The starting design was an 81-residue helical minibinder, modelled against a helix, a strand and an extended loop of a DUF6894 domain-containing protein from an unclassified Mesorhizobium.

Target sequence: MPRYFFHVDNGEFIPDETGADLPDLQAARREAVRAAGEMIDEAQESFWDHLSLWNMHVTDSDHRLLFTLTFGAKIPSGDARYIPDQAATSASGSLDG

Starting binder: DLFERVIRIAREYGIRVSIPEAMLMALIIREARERGMSPEEVVERHRERIERAGISEEEFRRKLERLLRLLERVERRLRRQ

Predicted structure:
């Protein structure tokens, strides 16, 4: 069974020195997403200190980088607005029209 | 936070846990404390999650039991009123 390593870099590098045995890459992807979500939820207050630096790098036993999960936030400058779908006037034959 | 404490204790005392495993341990401990349940009872509720993570349930329980004893000792030394 392949072994996968789930390294976290959230402003502090937390290497996964042990790893977990999982049947395939799909299982590794599911585990990474679940663990990342749990970690981000648990660290809510400190997450905002490192807005765009939360990464999980998943490798195999040969240190090959298989994928990276990235989670971050962007704080807009100035008076930015987000008005979902109410101003979609450029779409011909759209919901508005 | 509890995850960071779990990782620090595991590394200090040579308990081999992956990052996902350490996170799951932290969640189980928190749930046990919030619900007034034993960690053993909470582990039963998460059997599928443990298996999906590729962790031997028997090994997970042994590591968790050891980690809990160490965590309780650390928290006792740092006791707050």
């Amino acid at each position: 069974m392949p072994r996968y390593f789930f390294h976290v870099d959230n402003g502090e590098f937390i290497p996964d020195e042990t790893g977990a045995d999982l049947p395939d890459l799909q299982a590794a992807r599911r585990e990474a997403v679940r663990a990342a979500g749990e970690m981000i939820d648990e660290a809510q207050e400190s997450f905002w200190d490192h807005l765009s630096l939360w990464n999980m790098h998943v490798t195999d036993s040969d240190h090959r980088l298989l994928f990276t999960l990235t989670f971050g936030a962007k704080i807009p400058s100035g008076d930015a607005r987000y008005i979902p779908d109410q101003a979609a006037t450029s779409a011909s034959g759209s919901l508005d029209g | 936070d509890l995850f960071e404490r779990v990782i620090r204790i595991a590394r200090e005392y040579g308990i081999r846990v992956s990052i996902p495993e350490a996170m799951l341990m932290a969640l189980i401990i928190r749930e046990a404390r919030e619900r007034g349940m034993s960690p053993e009872e909470v582990v039963e509720r998460h059997r599928e999650r443990i298996e999906r993570a590729g962790i031997s349930e028997e090994e997970f329980r042994r590591k968790l039991e050891r980690l809990l004893r160490l965590l309780e000792r650390v928290e006792r030394r740092l006791r707050r009123q």

The binder's Phe3, Ile19, Pro20 and Met23 covered a hydrophobic patch formed by target Phe6, Ala35 and Met39. Binder Arg11 and Val17 hydrogen-bonded to the target loop, while binder Arg30 and Arg49 formed salt bridges with glutamates on the target helix. All structures and outcomes here were computed, and none was measured experimentally.

## Design 1

Incorporating Ile19 to Glu and Gly54 to Met was predicted to reduce affinity sharply relative to the start. Ile19 had rested against target Asp16 and Met39, and Gly54 had grazed target Asp21 and Leu22. No reliable pose emerged, but a carboxylate would plausibly be unwelcome between an aspartate and a hydrophobic side chain.

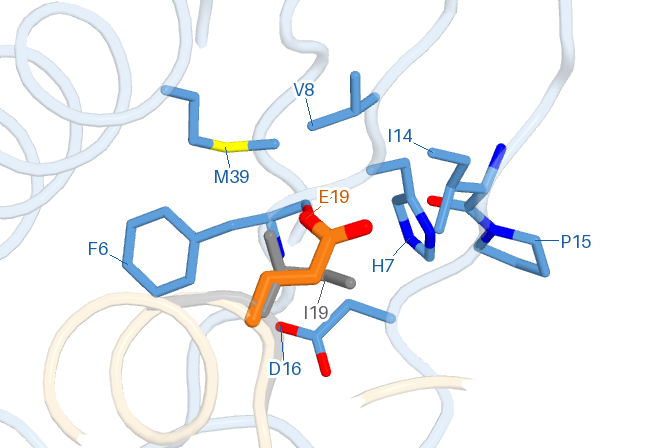
Ile19 to Glu overlaid on the earlier pose near target Phe6, Asp16 and Met39, with the old side chain gray, the new one orange and target residues blue. The close-ups each come from a single predicted structure, whose polar contacts are dashed; the text follows the consensus of the predictions, so the two can differ.

## Design 2

Predicted affinity following Arg16 to Glu and Arg49 to Lys increased over the start. Binder position 16 only brushed target Thr18, before and after. Arg49 had paired with target Glu31 and Glu38 but brought its charge close to target Arg34. Lysine kept the Glu38 bridge and the packing on Arg34 without that close approach of like charges, which may have outweighed losing Glu31. Both edits were carried forward in the best design so far.

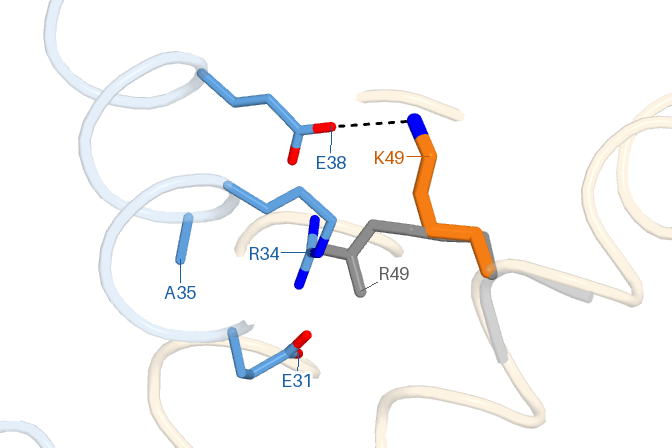
Arg49 to Lys beside target Glu31, Arg34 and Glu38.

## Design 3

Following Val17 to Gln and Gly54 to Lys, the modelled complex was far less stable than with the best design so far. The backbone of Val17 had hydrogen-bonded to target Thr18, and the edited binder could not be placed with confidence. Both positions lay in loops, whose shapes may have depended on branched valine or flexible glycine.

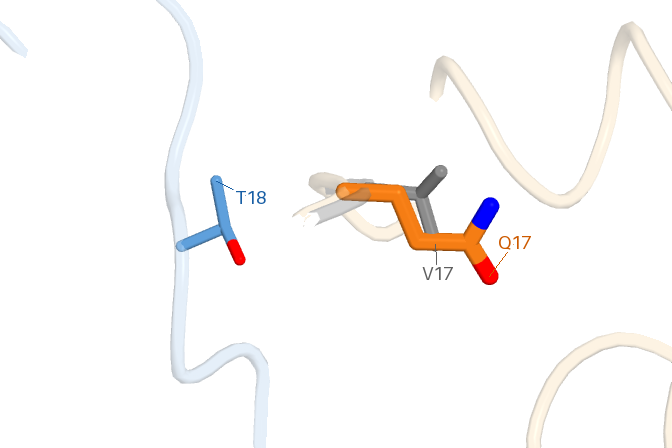
Val17 to Gln near target Thr18, overlaid on the earlier pose.

## Design 4

Expected affinity after Asp1 to Ser and Leu27 to Val improved. Asp1 had scarcely reached target Glu42, whereas serine lay against it and formed a hydrogen bond, as suits a neutral hydroxyl facing an acid. Val27 packed against target Glu38, which leucine had only skimmed, although binder Pro20 lost its packing on target Glu31. Either edit could have supplied the gain, and this became the best design so far.

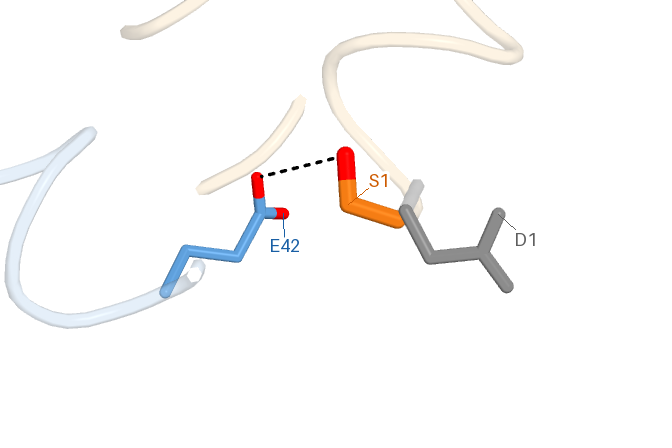
Asp1 to Ser beside target Glu42.

## Design 5

Incorporating Pro39 to Ile, Lys49 to Arg and Glu65 to Arg was predicted to reduce affinity relative to Design 4. Binder positions 39 and 65 made no lasting target contact in either form. Arg49 kept the bridge to target Glu38, but both it and binder Arg52 now put positive charge near target Arg34, which also lost a hydrogen bond with the backbone of binder Pro20. Repulsion was a plausible cause.

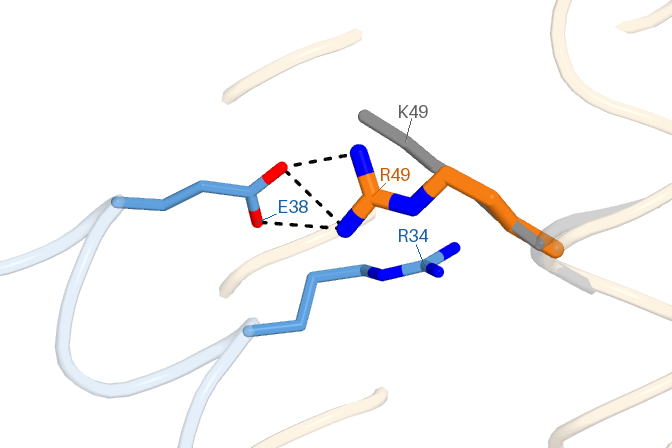
Lys49 to Arg with target Arg34 and Glu38.

## Design 6

Computed affinity following Val43 to Ala and Lys49 to Arg decreased, with Design 4 as reference. Neither residue at binder position 43 steadily touched the target. Arg49 again brought its charge near target Arg34, and the backbone bond from binder Pro20 again disappeared. The repetition strengthened the case against arginine without isolating it.

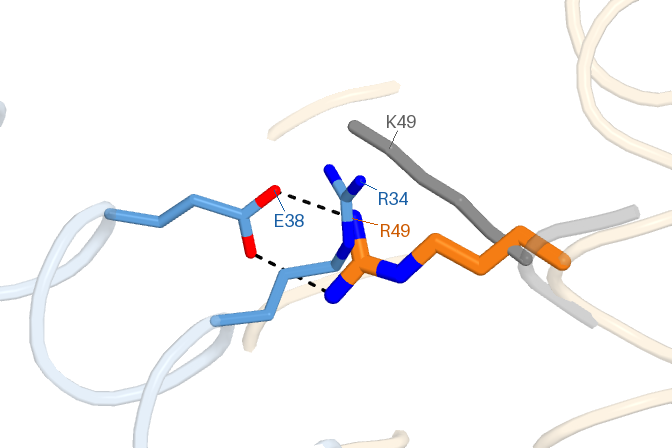
Lys49 to Arg near target Arg34 and Glu38.

## Design 7

Following Glu4 to Pro, Ile19 to Thr and Lys49 to Arg, the complex was predicted to be about equally stable. Pro4 removed a negative charge near target Glu12. Thr19 kept isoleucine's contacts and added a hydrogen bond to the backbone of target Phe6. However, Arg49 only grazed target Glu38, and binder Ser1 lost its bond to target Glu42. Gains and losses may have cancelled, and Design 4 remained the best design so far.

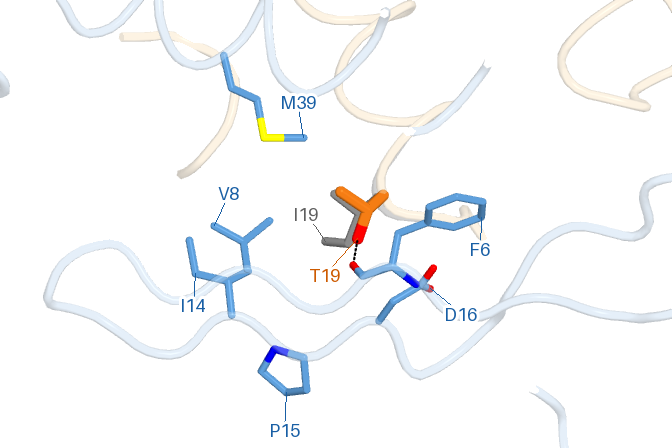
Ile19 to Thr among target Phe6, Asp16 and Met39.

## Design 8

Predicted affinity after Leu24 to Arg, Lys49 to Tyr and Ala53 to Thr was reduced. Tyr49 hydrogen-bonded to target Glu31 but gave up the bridge to target Glu38. Arg24, replacing a marginal contact, took over that bridge while placing its charge near target Arg34. Thr53 stayed peripheral, and binder Ile19 lost its packing on target Phe6. The repulsion and lost packing may have outweighed the new contacts.

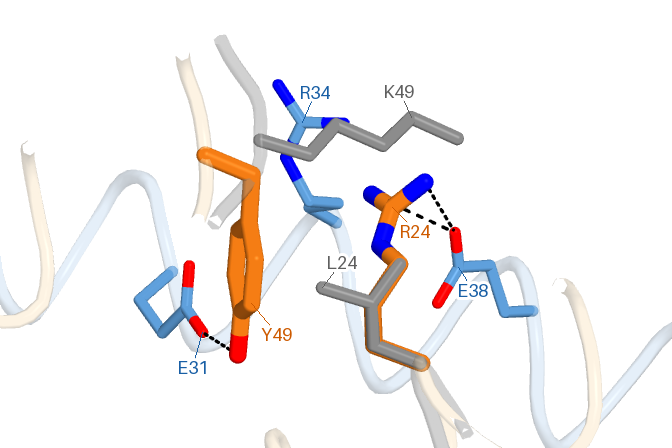
Lys49 to Tyr and Leu24 to Arg with target Glu31, Arg34 and Glu38.

## Design 9

Incorporating Arg11 to Leu, Arg30 to Tyr and Arg52 to Phe greatly reduced the computed affinity. Binder Arg11 had hydrogen-bonded to the backbone of target Pro15, binder Arg30 had paired with target Glu42, and Arg52 had lightly touched target Leu22 and Glu31. The new pose was uncertain, but leucine's side chain cannot donate that hydrogen bond, and tyrosine lacks the charge for a salt bridge.

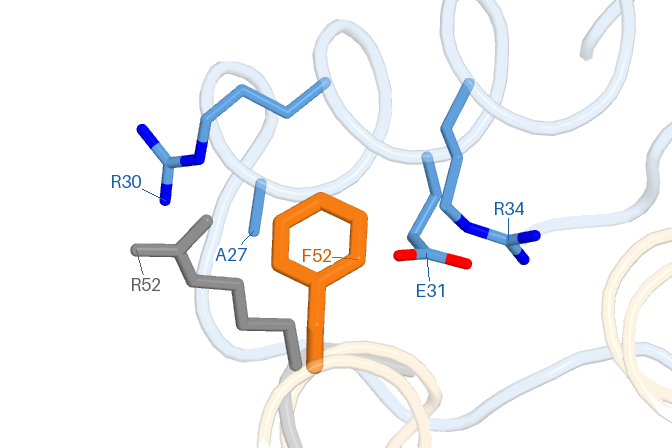
Arg52 to Phe overlaid on the earlier pose near target Ala27, Arg30, Glu31 and Arg34.

## Design 10

Modelled affinity following Glu16 to Arg, Met23 to Arg and Val27 to Gly decreased steeply against Design 4. Glu16 had been peripheral, but Met23 had lain across target Glu38, Met39 and Glu42, with Val27 also against Glu38. No dependable pose was found. Despite the nearby acids, arginine may have been a poor substitute for methionine's nonpolar packing, and glycine offered no side chain.

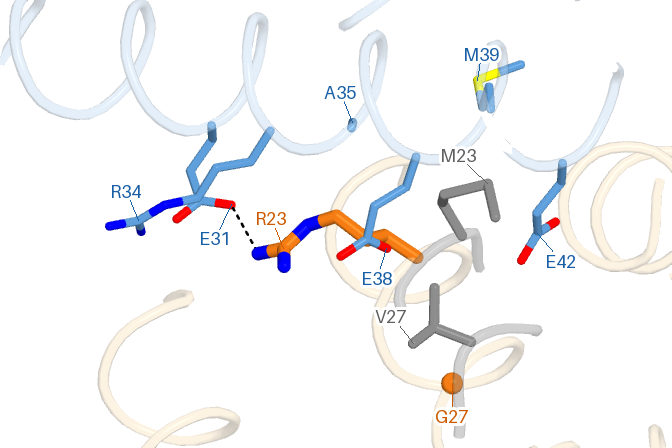
Met23 to Arg and Val27 to Gly with target Glu38, Met39 and Glu42.

## Design 11

Following Phe3 to Leu, Ile19 to Leu and Leu24 to Val, the predicted complex was much less stable. The binder shifted, with Leu3 now against target Ala35, Glu38 and Met39. Leu19 left target Asp16 and Met39, and position 24 lost its faint contact. New polar contacts formed, but binder Arg11 and Val17 lost their bonds to target Pro15 and Thr18. All three edits preserved hydrophobicity, suggesting that shape mattered too.

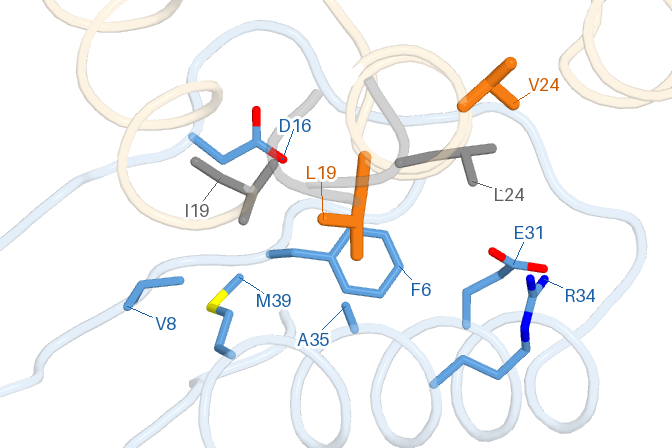
Ile19 to Leu and Leu24 to Val with target Phe6, Asp16, Ala35 and Met39.

## Design 12

Expected affinity after Arg11 to Val, Ser18 to Arg and Val27 to His was greatly reduced. The original residues had contacted target Pro15, Gly19 and Glu38, respectively, and their replacements could not be reliably located. Losing the Arg11 hydrogen bond, or crowding two sites that had held small side chains, might explain the result.

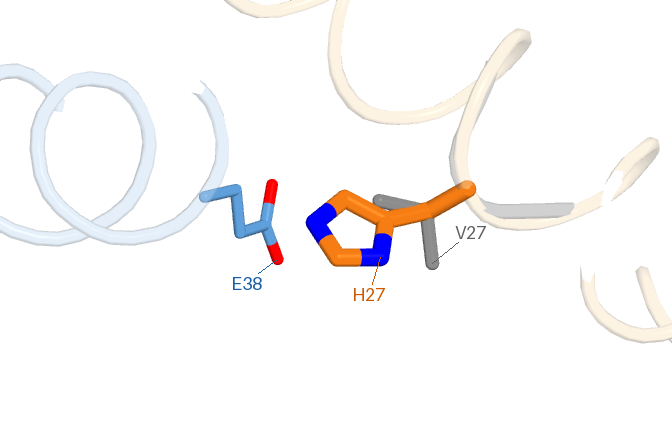
Val27 to His beside target Glu38, overlaid on the earlier pose.

## Design 13

Incorporating Ser18 to Met, Met23 to Arg and Ala53 to Met was predicted to weaken binding severely. Ser18 had sat against target Gly19, Met23 against the target helix, and Ala53 at the interface rim. With no trustworthy pose, the cause stayed open, although arginine at position 23 had also accompanied the large loss in Design 10.

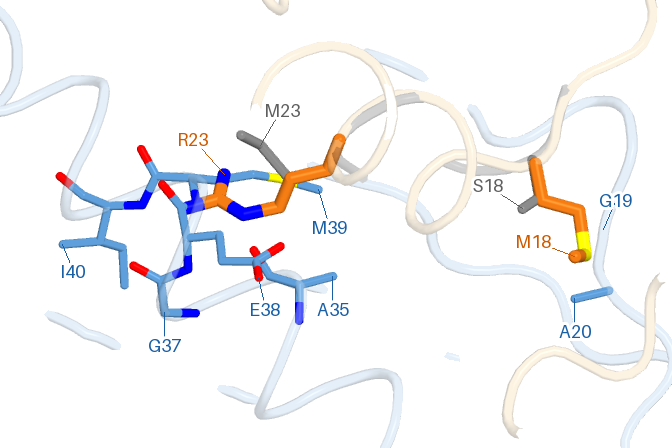
Met23 to Arg and Ser18 to Met overlaid on the earlier pose near target Gly19, Glu38 and Met39.

## Design 14

Computed affinity following Val17 to Leu and Ala53 to Tyr fell far below that of Design 4. Tyrosine packed against target Leu22 and Glu31, which alanine had hardly reached. However, Leu17 lost the backbone bond to target Thr18, binder Ser1 and Arg30 lost their polar links to target Glu42, and the charge of Lys49 approached target Arg34. Extra packing at the rim apparently could not compensate.

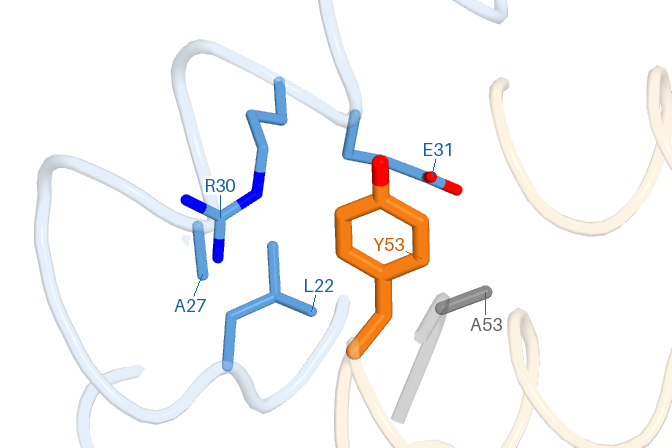
Ala53 to Tyr beside target Leu22 and Glu31.

## Design 15

Following Ile19 to Thr, Glu21 to Gln and Glu34 to Arg, the modelled complex was more stable than with Design 4. Threonine, branched like isoleucine, retained the contacts with target Phe6, Asp16 and Met39, and its hydroxyl again bonded to the Phe6 backbone. Gln21 newly brushed target Ala20, binder position 34 remained without steady contact, and binder Phe3 gained packing on target Ile14. Removing two acids may also have suited this acidic surface, so threonine could not take sole credit. All three edits entered the best design so far.

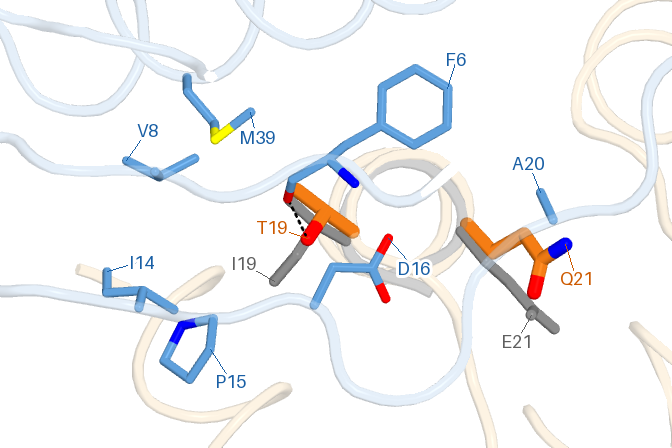
Ile19 to Thr and Glu21 to Gln with target Phe6, Asp16, Ala20 and Met39.

## Design 16

Predicted affinity after Phe3 to Tyr and Glu4 to Leu was essentially unchanged from Design 15. Tyr3 kept the contacts with target Met39 and Glu42, while Leu4 took over the packing on target Ile14 and removed a like charge near target Glu12. Binder Ser18 gained a hydrogen bond to target Asp16, but binder Pro20 and Met23 each lost some packing. These changes seemed to balance, and the edits were not kept.

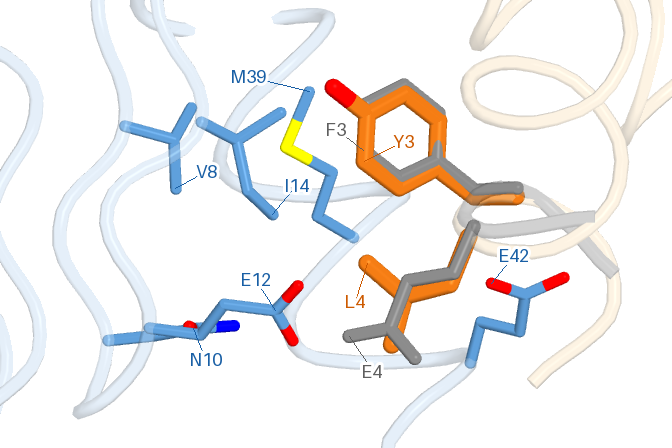
Phe3 to Tyr and Glu4 to Leu with target Glu12, Ile14, Met39 and Glu42.

## What the predictions favored

Design 15 was the best overall, with far better predicted binding than the start. It combined the edits of Designs 2, 4 and 15.

Final binder: SLFERVIRIAREYGIEVSTPQAMLMAVIIREARRRGMSPEEVVERHREKIERAGISEEEFRRKLERLLRLLERVERRLRRQ

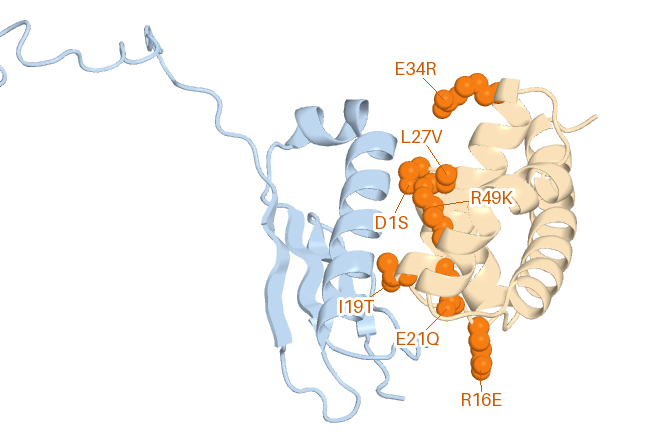
The whole final complex, with the target pale blue, the binder pale orange and side chains that differ from the start as orange spheres.

The predictions favored a closely fitted nonpolar center, with binder Phe3, Pro20 and Met23 over target Phe6, Ile14, Ala35 and Met39, and Val27 against target Glu38. At binder position 19, threonine offered both packing and a hydrogen bond. Along the target loop, the favored designs kept the binder's Arg11 as a hydrogen-bond donor, Val17 for its backbone bond, and a small Ser18. Facing the charged helix, they used a neutral hydroxyl at position 1 for target Glu42 and lysine at position 49 for target Glu38.

Because edits always came in groups, the warnings remained inferences. The predictions disfavored positive charge close to target Arg34, charged residues at binder positions 19 and 23, larger side chains at binder positions 17, 18, 53 and 54, and new contacts gained at the expense of the hydrogen bonds to the target loop.